The target is the HMA domain-containing protein from Phytohabitans suffuscus.

Target sequence (possibly one domain of the protein): MPAAFSLTVAGMTTAFTAMDVVSIVENLPGVHRAQASVPAGRVVVDADPAGIDPHTLAAVLTTAGYPSLLEQP

Starting nanobody, numbered sequentially along the chain: QVQLVESGGGLVQPGGSLRLSCAASGSIRSLFLTGWYRQAPGEQRESVASMLRDGLTLYADSVKGRFTISRDNAKNTVALQMNSLKPEDTAVYYCHALELRRGRSQSYWGQGTQVTVSS

In silico complex, binder last:
Amino acid sequence: MPAAFSLTVAGMTTAFTAMDVVSIVENLPGVHRAQASVPAGRVVVDADPAGIDPHTLAAVLTTAGYPSLLEQP
Amino acid sequence: QVQLVESGGGLVQPGGSLRLSCAASGSIRSLFLTGWYRQAPGEQRESVASMLRDGLTLYADSVKGRFTISRDNAKNTVALQMNSLKPEDTAVYYCHALELRRGRSQSYWGQGTQVTVSS
């Protein structure tokens, strides 16, 4: 069942870093799409939680140099 | 610039195994993510398996437990071991790599290798 997950993303402060974040996330299995907001410091990820653990999204972005946390609704 | 070349595709019976290999022209140690996509006729290309630079592996739900991604830094290759193959695994398989550089990403794609699972 697809779902949307929001993450707070540090270091995503320009269009270039936002494109970086989106590219990373959209290349992971189970992710359908991602939309970044630089003003909000947030990325919304449309993914299947059975296919990818949302906490893994935050860990991957953190490893890429964008410290990230999964947001609660 | 990274060039990726796949090999190992072919025709196999259901329940069989294949091992795909992807040779890279540049060092795969420096790439943030390497992995495999597949695309069947009339369908969207999907990510099947990924390996991050630190060794974390991720799999599409449809292949978990059957496929294993691995990396050989000495041979500069990424491989996909595909076991218990099913007709629905029939697709062109693409090697993919993502390079991160100064807040900018760059994707590299191989040419694709056909995997056909049929009686």

All structures and outcomes here are computational predictions, and none comes from an experiment.

The first variant puts isoleucine in place of Leu33, a CDR1 residue that only grazes the target's Asn27 and Leu28. Computed binding is essentially unchanged. Ile33 settles against the target's Ile24, but this hydrophobic contact apparently brings no net gain, and the starting design remains the running best.

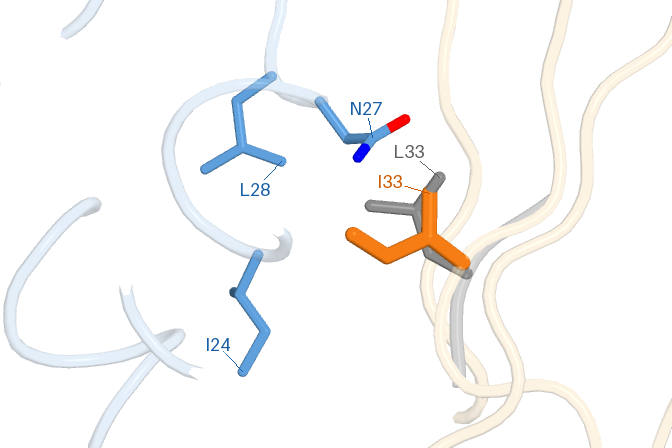
Isoleucine in place of Leu33 near the target's Ile24, Asn27 and Leu28, with the old side chain gray, the new one orange and target residues blue. In every panel, a dashed line is a polar contact in that particular model; only those that persist from model to model count as bonds in the text.

Next comes leucine in place of Phe32, whose ring lies against the target's Ile24, Val60, Thr63 and Ala64. This is expected to hurt, and the complex can no longer be modelled with confidence. Leucine is also hydrophobic, but it probably cannot cover this largely nonpolar patch as a broad, flat ring does.

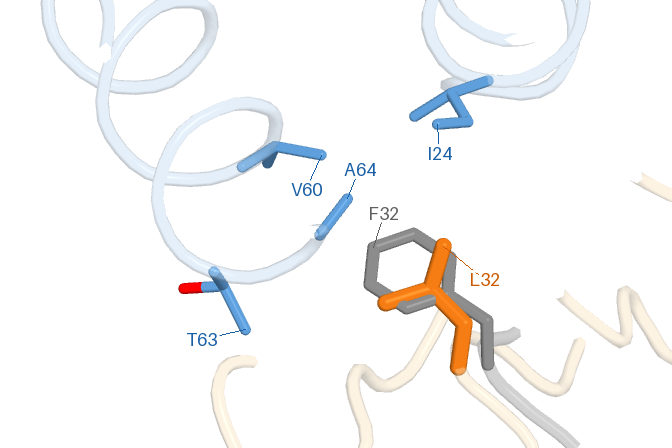
Leucine in place of Phe32, with the target's Ile24, Val60, Thr63 and Ala64.

In CDR3, Gly103 brushes the target's Phe16, Thr17, Asp20 and Tyr66. With aspartate in its place, computed binding goes down and no reliable pose emerges. A carboxylate near the target's Asp20 could be repelled, though simply adding a side chain here may be trouble enough.

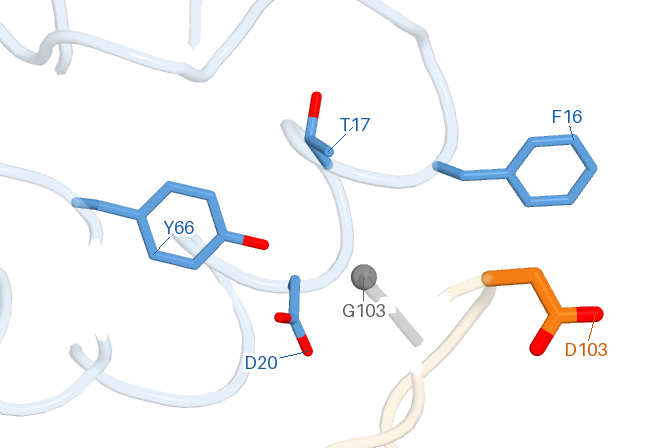
Aspartate in place of Gly103, laid onto the earlier design's pose, with the target's Phe16, Thr17, Asp20 and Tyr66.

Another variant has glycine in place of Leu52, the CDR2 residue resting on the target's Val60. It is far inferior by the score, and its placement on the target is uncertain. Removing the side chain likely opens a gap in the hydrophobic contact around Val60, and glycine may also loosen the loop.

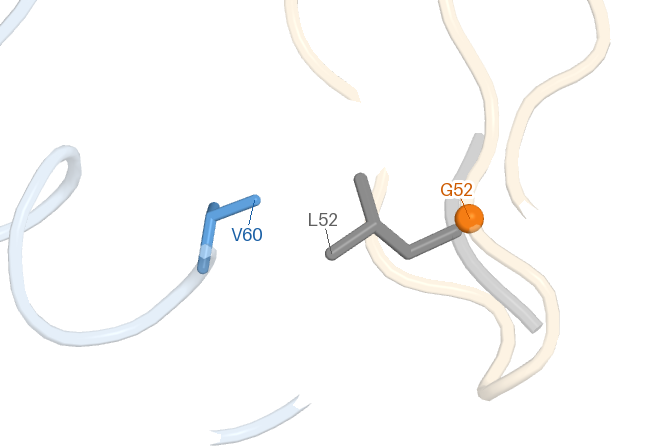
Glycine in place of Leu52, with the target's Val60.

Phenylalanine in place of Gly103 brings an aromatic ring to the spot that skims the target's Phe16, Thr17, Asp20 and Tyr66. The mutation is expected to reduce affinity, and it yields no trustworthy pose. Since an uncharged residue also does poorly, bulk or the loss of glycine's backbone freedom looks a better explanation than charge alone.

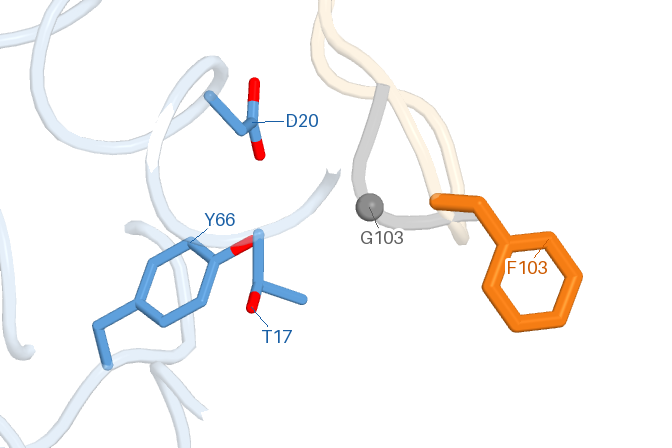
Phenylalanine in place of Gly103, with the target's Thr17, Asp20 and Tyr66.

Alanine in place of Gly103 adds just a methyl group beside those same lightly touched target residues. Computed binding stays about level, so the running best is unchanged. Ala103 makes contact with the target's Phe16. The loop seems able to do without glycine, provided the replacement is very small.

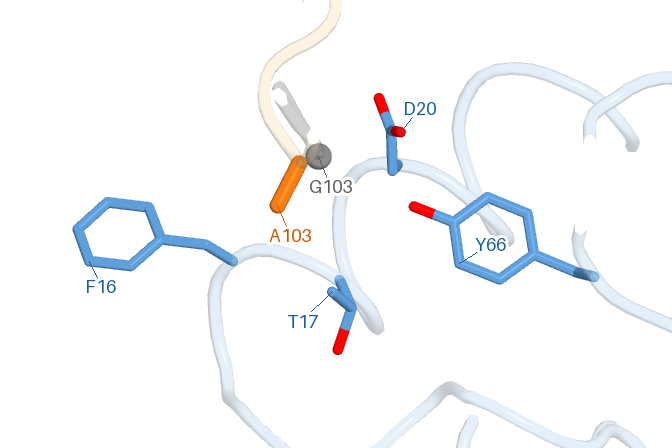
Alanine in place of Gly103, with the target's Phe16, Thr17, Asp20 and Tyr66.

Four mutations then arrive together: histidine in place of Tyr59, phenylalanine in place of both Leu98 and Gly103, and isoleucine in place of Ser105. Tyr59 grazes the target's Pro29 and Gly51, Leu98 leans on its Ile24, and Gly103 sits loosely by its Asp20. Ser105 hydrogen bonds to the target's Ser23 and, through its backbone, to Asp20. Computed binding drops sharply, with no dependable pose. Phe103 is already unfavorable alone and Ile105 lacks serine's hydroxyl, but the blame cannot be divided among the four.

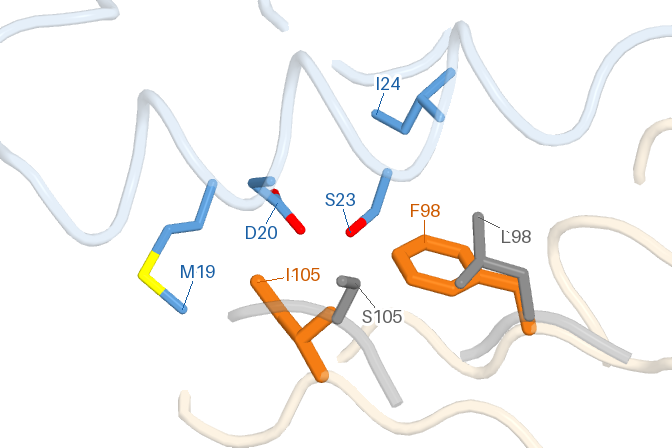
Isoleucine in place of Ser105 and phenylalanine in place of Leu98, laid onto the earlier design's pose, with the target's Met19, Asp20, Ser23 and Ile24.

Arg104 of CDR3 has only a glancing contact with the target's Asp20. Isoleucine in its place is inferior by the score and leaves the pose in doubt. So faint a contact explains little, although the arginine may offer longer-range attraction to the aspartate, or a β-branched residue may suit the loop poorly.

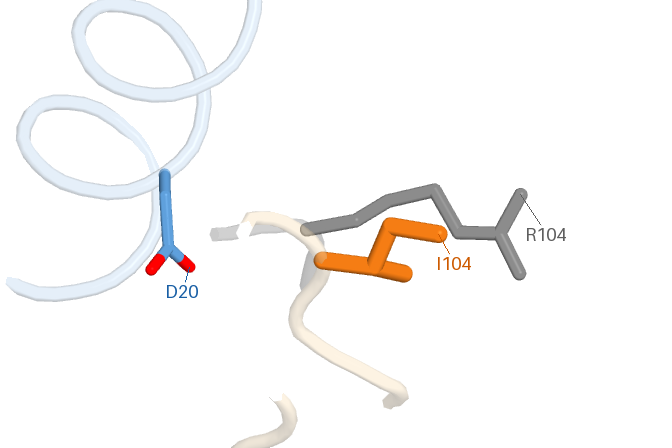
Isoleucine in place of Arg104, with the target's Asp20.

Valine in place of Gly103 sets a compact, branched side chain where glycine just reaches the target's Phe16, Thr17, Asp20 and Tyr66. It is expected to hurt, and the binding mode is unresolved. Taken with the alanine result, this suggests that the room runs out at about one methyl group.

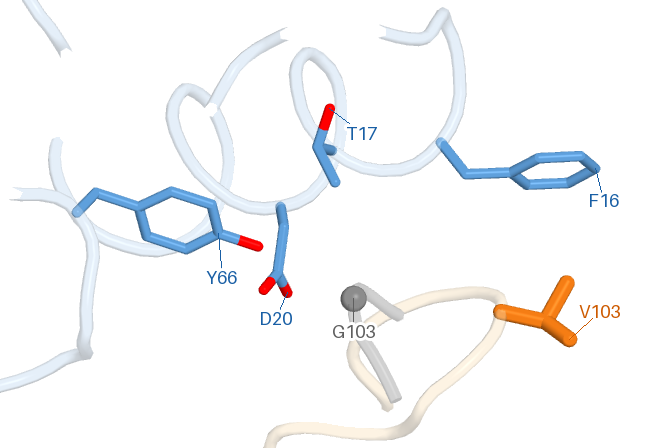
Valine in place of Gly103, laid onto the earlier design's pose, with the target's Phe16, Thr17, Asp20 and Tyr66.

A combined variant carries valine in place of Leu33, isoleucine in place of Leu58, proline in place of Leu100 and glutamate in place of Ser105. Leu33 is marginally in touch with the target's Asn27 and Leu28, while Leu58 lies against its Leu28, Pro29 and Thr56. Leu100 covers the target's Ile24 and Ala64, and Ser105 bonds to its Asp20 and Ser23. The set is expected to reduce affinity greatly, and no convincing pose is found. Proline could distort CDR3 and glutamate could repel Asp20, but neither is tested alone.

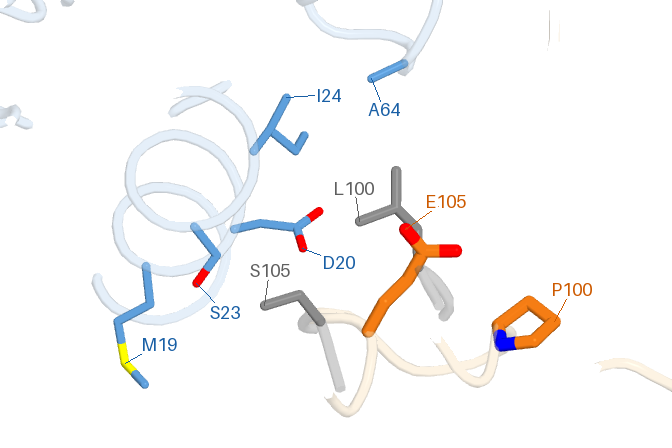
Glutamate in place of Ser105 and proline in place of Leu100, laid onto the earlier design's pose, with the target's Met19, Asp20, Ser23, Ile24 and Ala64.

Further along CDR3, asparagine goes in place of Ser107, which only just reaches the target's Asn27. Computed binding goes up, and this variant becomes the running best. Asn107 hydrogen bonds to Asn27, and the binder's Leu100 gains contact with the target's Asp20. The longer amide side chain probably spans a distance that serine cannot, adding a partner for a residue that the binder's Tyr37 and His96 already engage in the starting design.

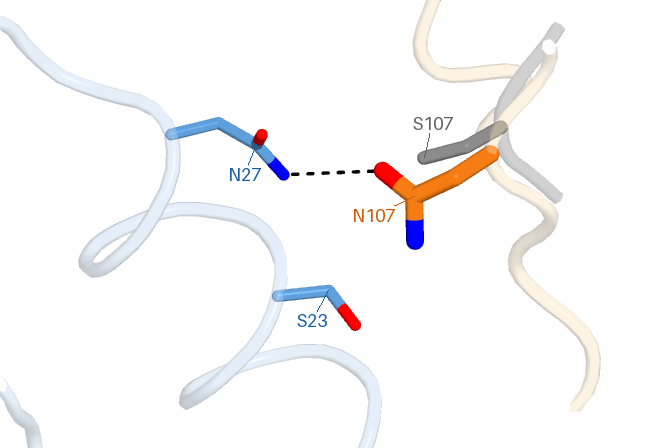
Asparagine in place of Ser107, with the target's Ser23 and Asn27.

With Asn107 carried forward, Ser105 nestles against the target's Asp20 and hydrogen bonds to it through both backbone and side chain. Threonine in place of Ser105 is inferior by the score. Thr105 keeps the backbone bond and touches the target's Asp20 and Ile24, but the side-chain bond is gone. The binder also loses Phe32's contact with Ile24, Leu98's contact with Ser23 and Ser50's bond to the Asn27 backbone. The extra methyl seems to shift a close fit.

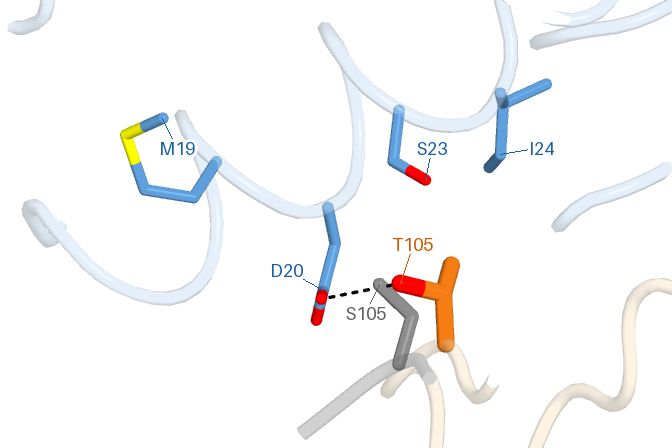
Threonine in place of Ser105, with the target's Met19, Asp20, Ser23 and Ile24.

In the running best, the backbone of Gly103 hydrogen bonds to the target's Asp20. Histidine in its place is expected to reduce affinity. His103 gives up that bond and merely brushes the target's Phe16, while the binder's Leu100 loses contact with Asp20 and its Arg102 no longer bonds to the target's Gly11 backbone. A large side chain here likely displaces the tip of the loop.

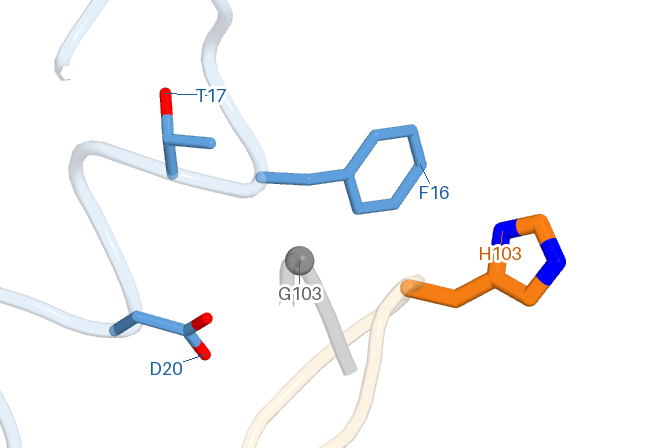
Histidine in place of Gly103, with the target's Phe16, Thr17 and Asp20.

Back in CDR1, threonine is tried in place of Leu33, which now rests against the target's Asn27. The mutation is expected to help, and it joins Asn107 in the running best. Yet Thr33 has no lasting contact with the target, and the binder's Phe32 loses touch with the target's Ile24. The contacts do not explain this gain.

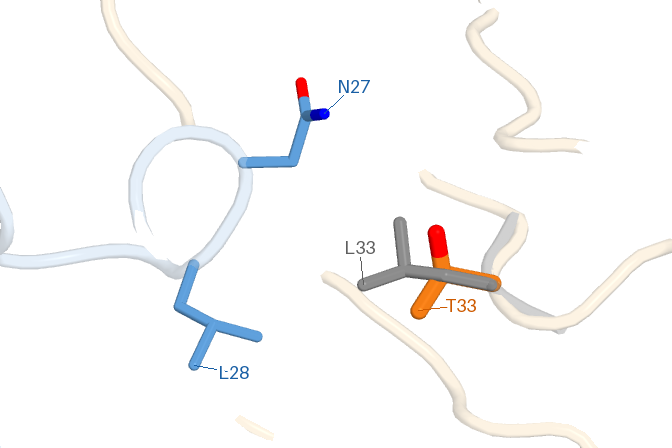
Threonine in place of Leu33, with the target's Asn27 and Leu28.

The next variant combines serine in place of Arg29, methionine in place of both Thr33 and Thr34, and arginine in place of Glu99. None of the four old residues holds a steady contact with the target. The variant is superior by the score, and all four mutations are carried forward. Only Met33 engages the target, lying against Asn27 and Leu28, while the binder's Ser50 loses its bond to the Asn27 backbone and its contact with Pro29. Flexible methionine may fit this surface well, but the other three could contribute through loop shape or charge, so the credit belongs to the group.

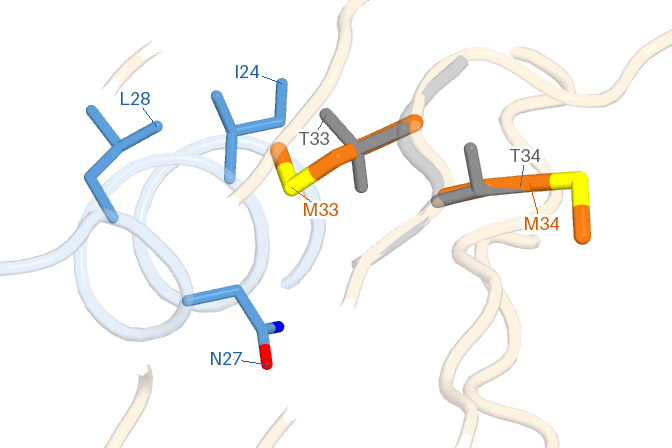
Methionine in place of Thr33 and Thr34, with the target's Ile24, Asn27 and Leu28.

Lysine in place of Ser105 exchanges the small residue that is doubly hydrogen bonded to the target's Asp20 for a long, positive one. Computed binding falls steeply, and the pose becomes unreliable. Although lysine could in principle form a salt bridge with Asp20, a site that disfavors even threonine probably has no room for it.

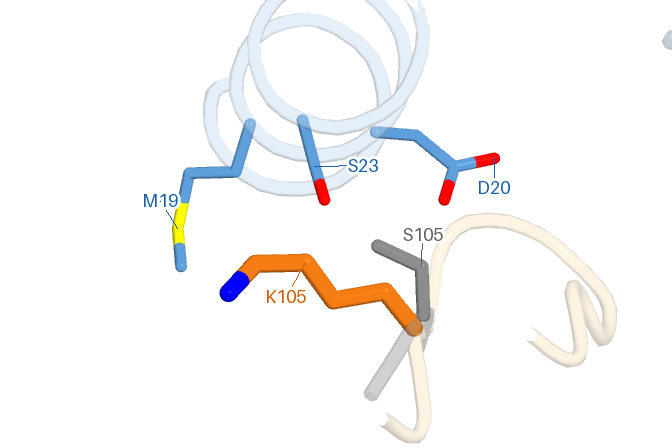
Lysine in place of Ser105, with the target's Met19, Asp20 and Ser23.

Asparagine in place of Met33 shortens the side chain lying along the target's Asn27 and Leu28 and makes it polar. This is expected to hurt. Asn33 only grazes Asn27, though the binder's Ser50 regains contact with the target's Pro29. Methionine's reach seems useful in this background, but contact alone cannot be the rule at position 33, since threonine outdoes leucine earlier without any.

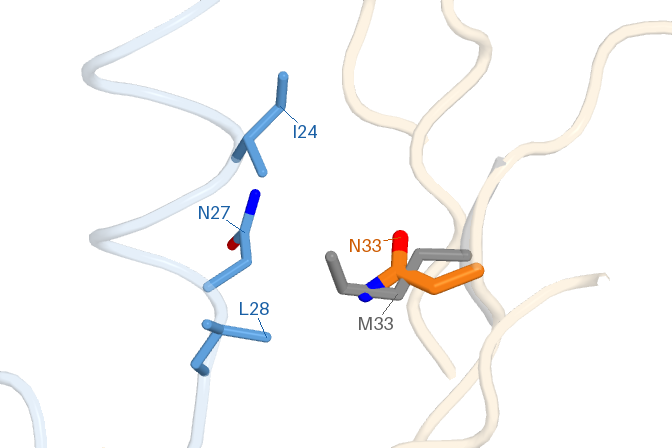
Asparagine in place of Met33, with the target's Ile24, Asn27 and Leu28.

In CDR2, aspartate goes in place of Tyr59, which lightly touches the target's Pro29 and Gly51. The variant is far inferior by the score. Asp59 sits marginally against the target's Asp53, and the binder's Ser105 loses its snug contact with the target's Asp20. Repulsion between Asp59 and Asp53 is plausible, as is lost support for the nanobody's fold, but such light contacts do not fully account for so large a drop.

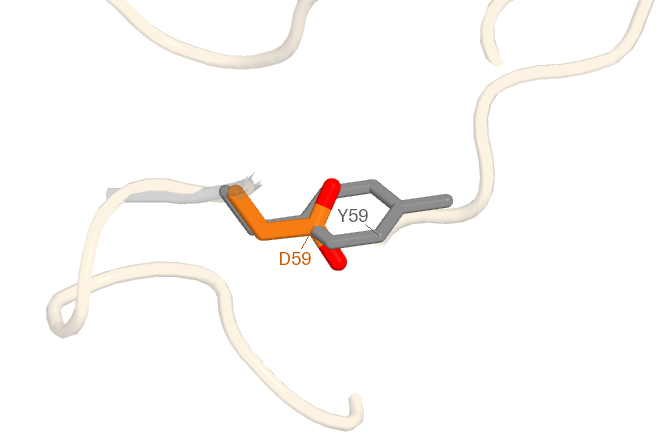
Aspartate in place of Tyr59, with the old binder laid onto the new pose and no target residue close enough to be drawn.

The best design overall carries serine in place of Arg29, methionine in place of Leu33 and Thr34, arginine in place of Glu99 and asparagine in place of Ser107. It is far superior to the start by the score, and its interface is predicted with confidence.

Final sequence: QVQLVESGGGLVQPGGSLRLSCAASGSISSLFMMGWYRQAPGEQRESVASMLRDGLTLYADSVKGRFTISRDNAKNTVALQMNSLKPEDTAVYYCHALRLRRGRSQNYWGQGTQVTVSS

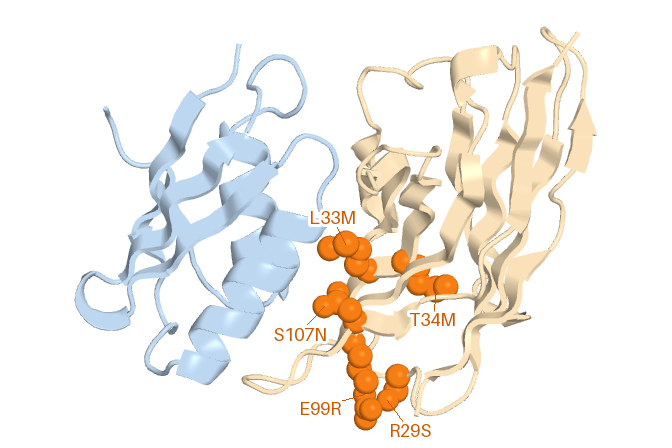
The whole final complex, with the target pale blue, the binder pale orange and side chains that differ from the start as orange spheres.

For this target, the predictions favor hydrophobic cover over the helical patch formed by Ile24, Val60, Thr63 and Ala64. The binder supplies it with an aromatic ring at Phe32 and leucines at 52, 98 and 100, and shrinking either 32 or 52 is expected to reduce affinity. Next to that patch, the binder's Leu58 covers the target's Leu28, Pro29 and Thr56, and its Met33 lies along Asn27 and Leu28. Leucines 58, 98 and 100 are only changed in groups, so their individual importance is less certain.

Two polar target residues complete the modelled interface. Asn27 is served by hydrogen-bonding partners: the binder's Tyr37, His96 and Asn107, plus Ser47 at its backbone. Asp20 is best met by a closely approaching CDR3, with serine at 105 and glycine at 103, where alanine is tolerated in the starting design. Alongside them, the binder's Arg102 bonds to the backbone of the target's Gly11 and Gly65 and rests on Tyr66.

The predictions also favor keeping the binder's Tyr59 and Arg104, despite their faint contacts. They argue against anything larger than alanine at 103 or serine at 105, against asparagine at 33, and against aspartate at 59 or 103, both of which would sit near a target aspartate.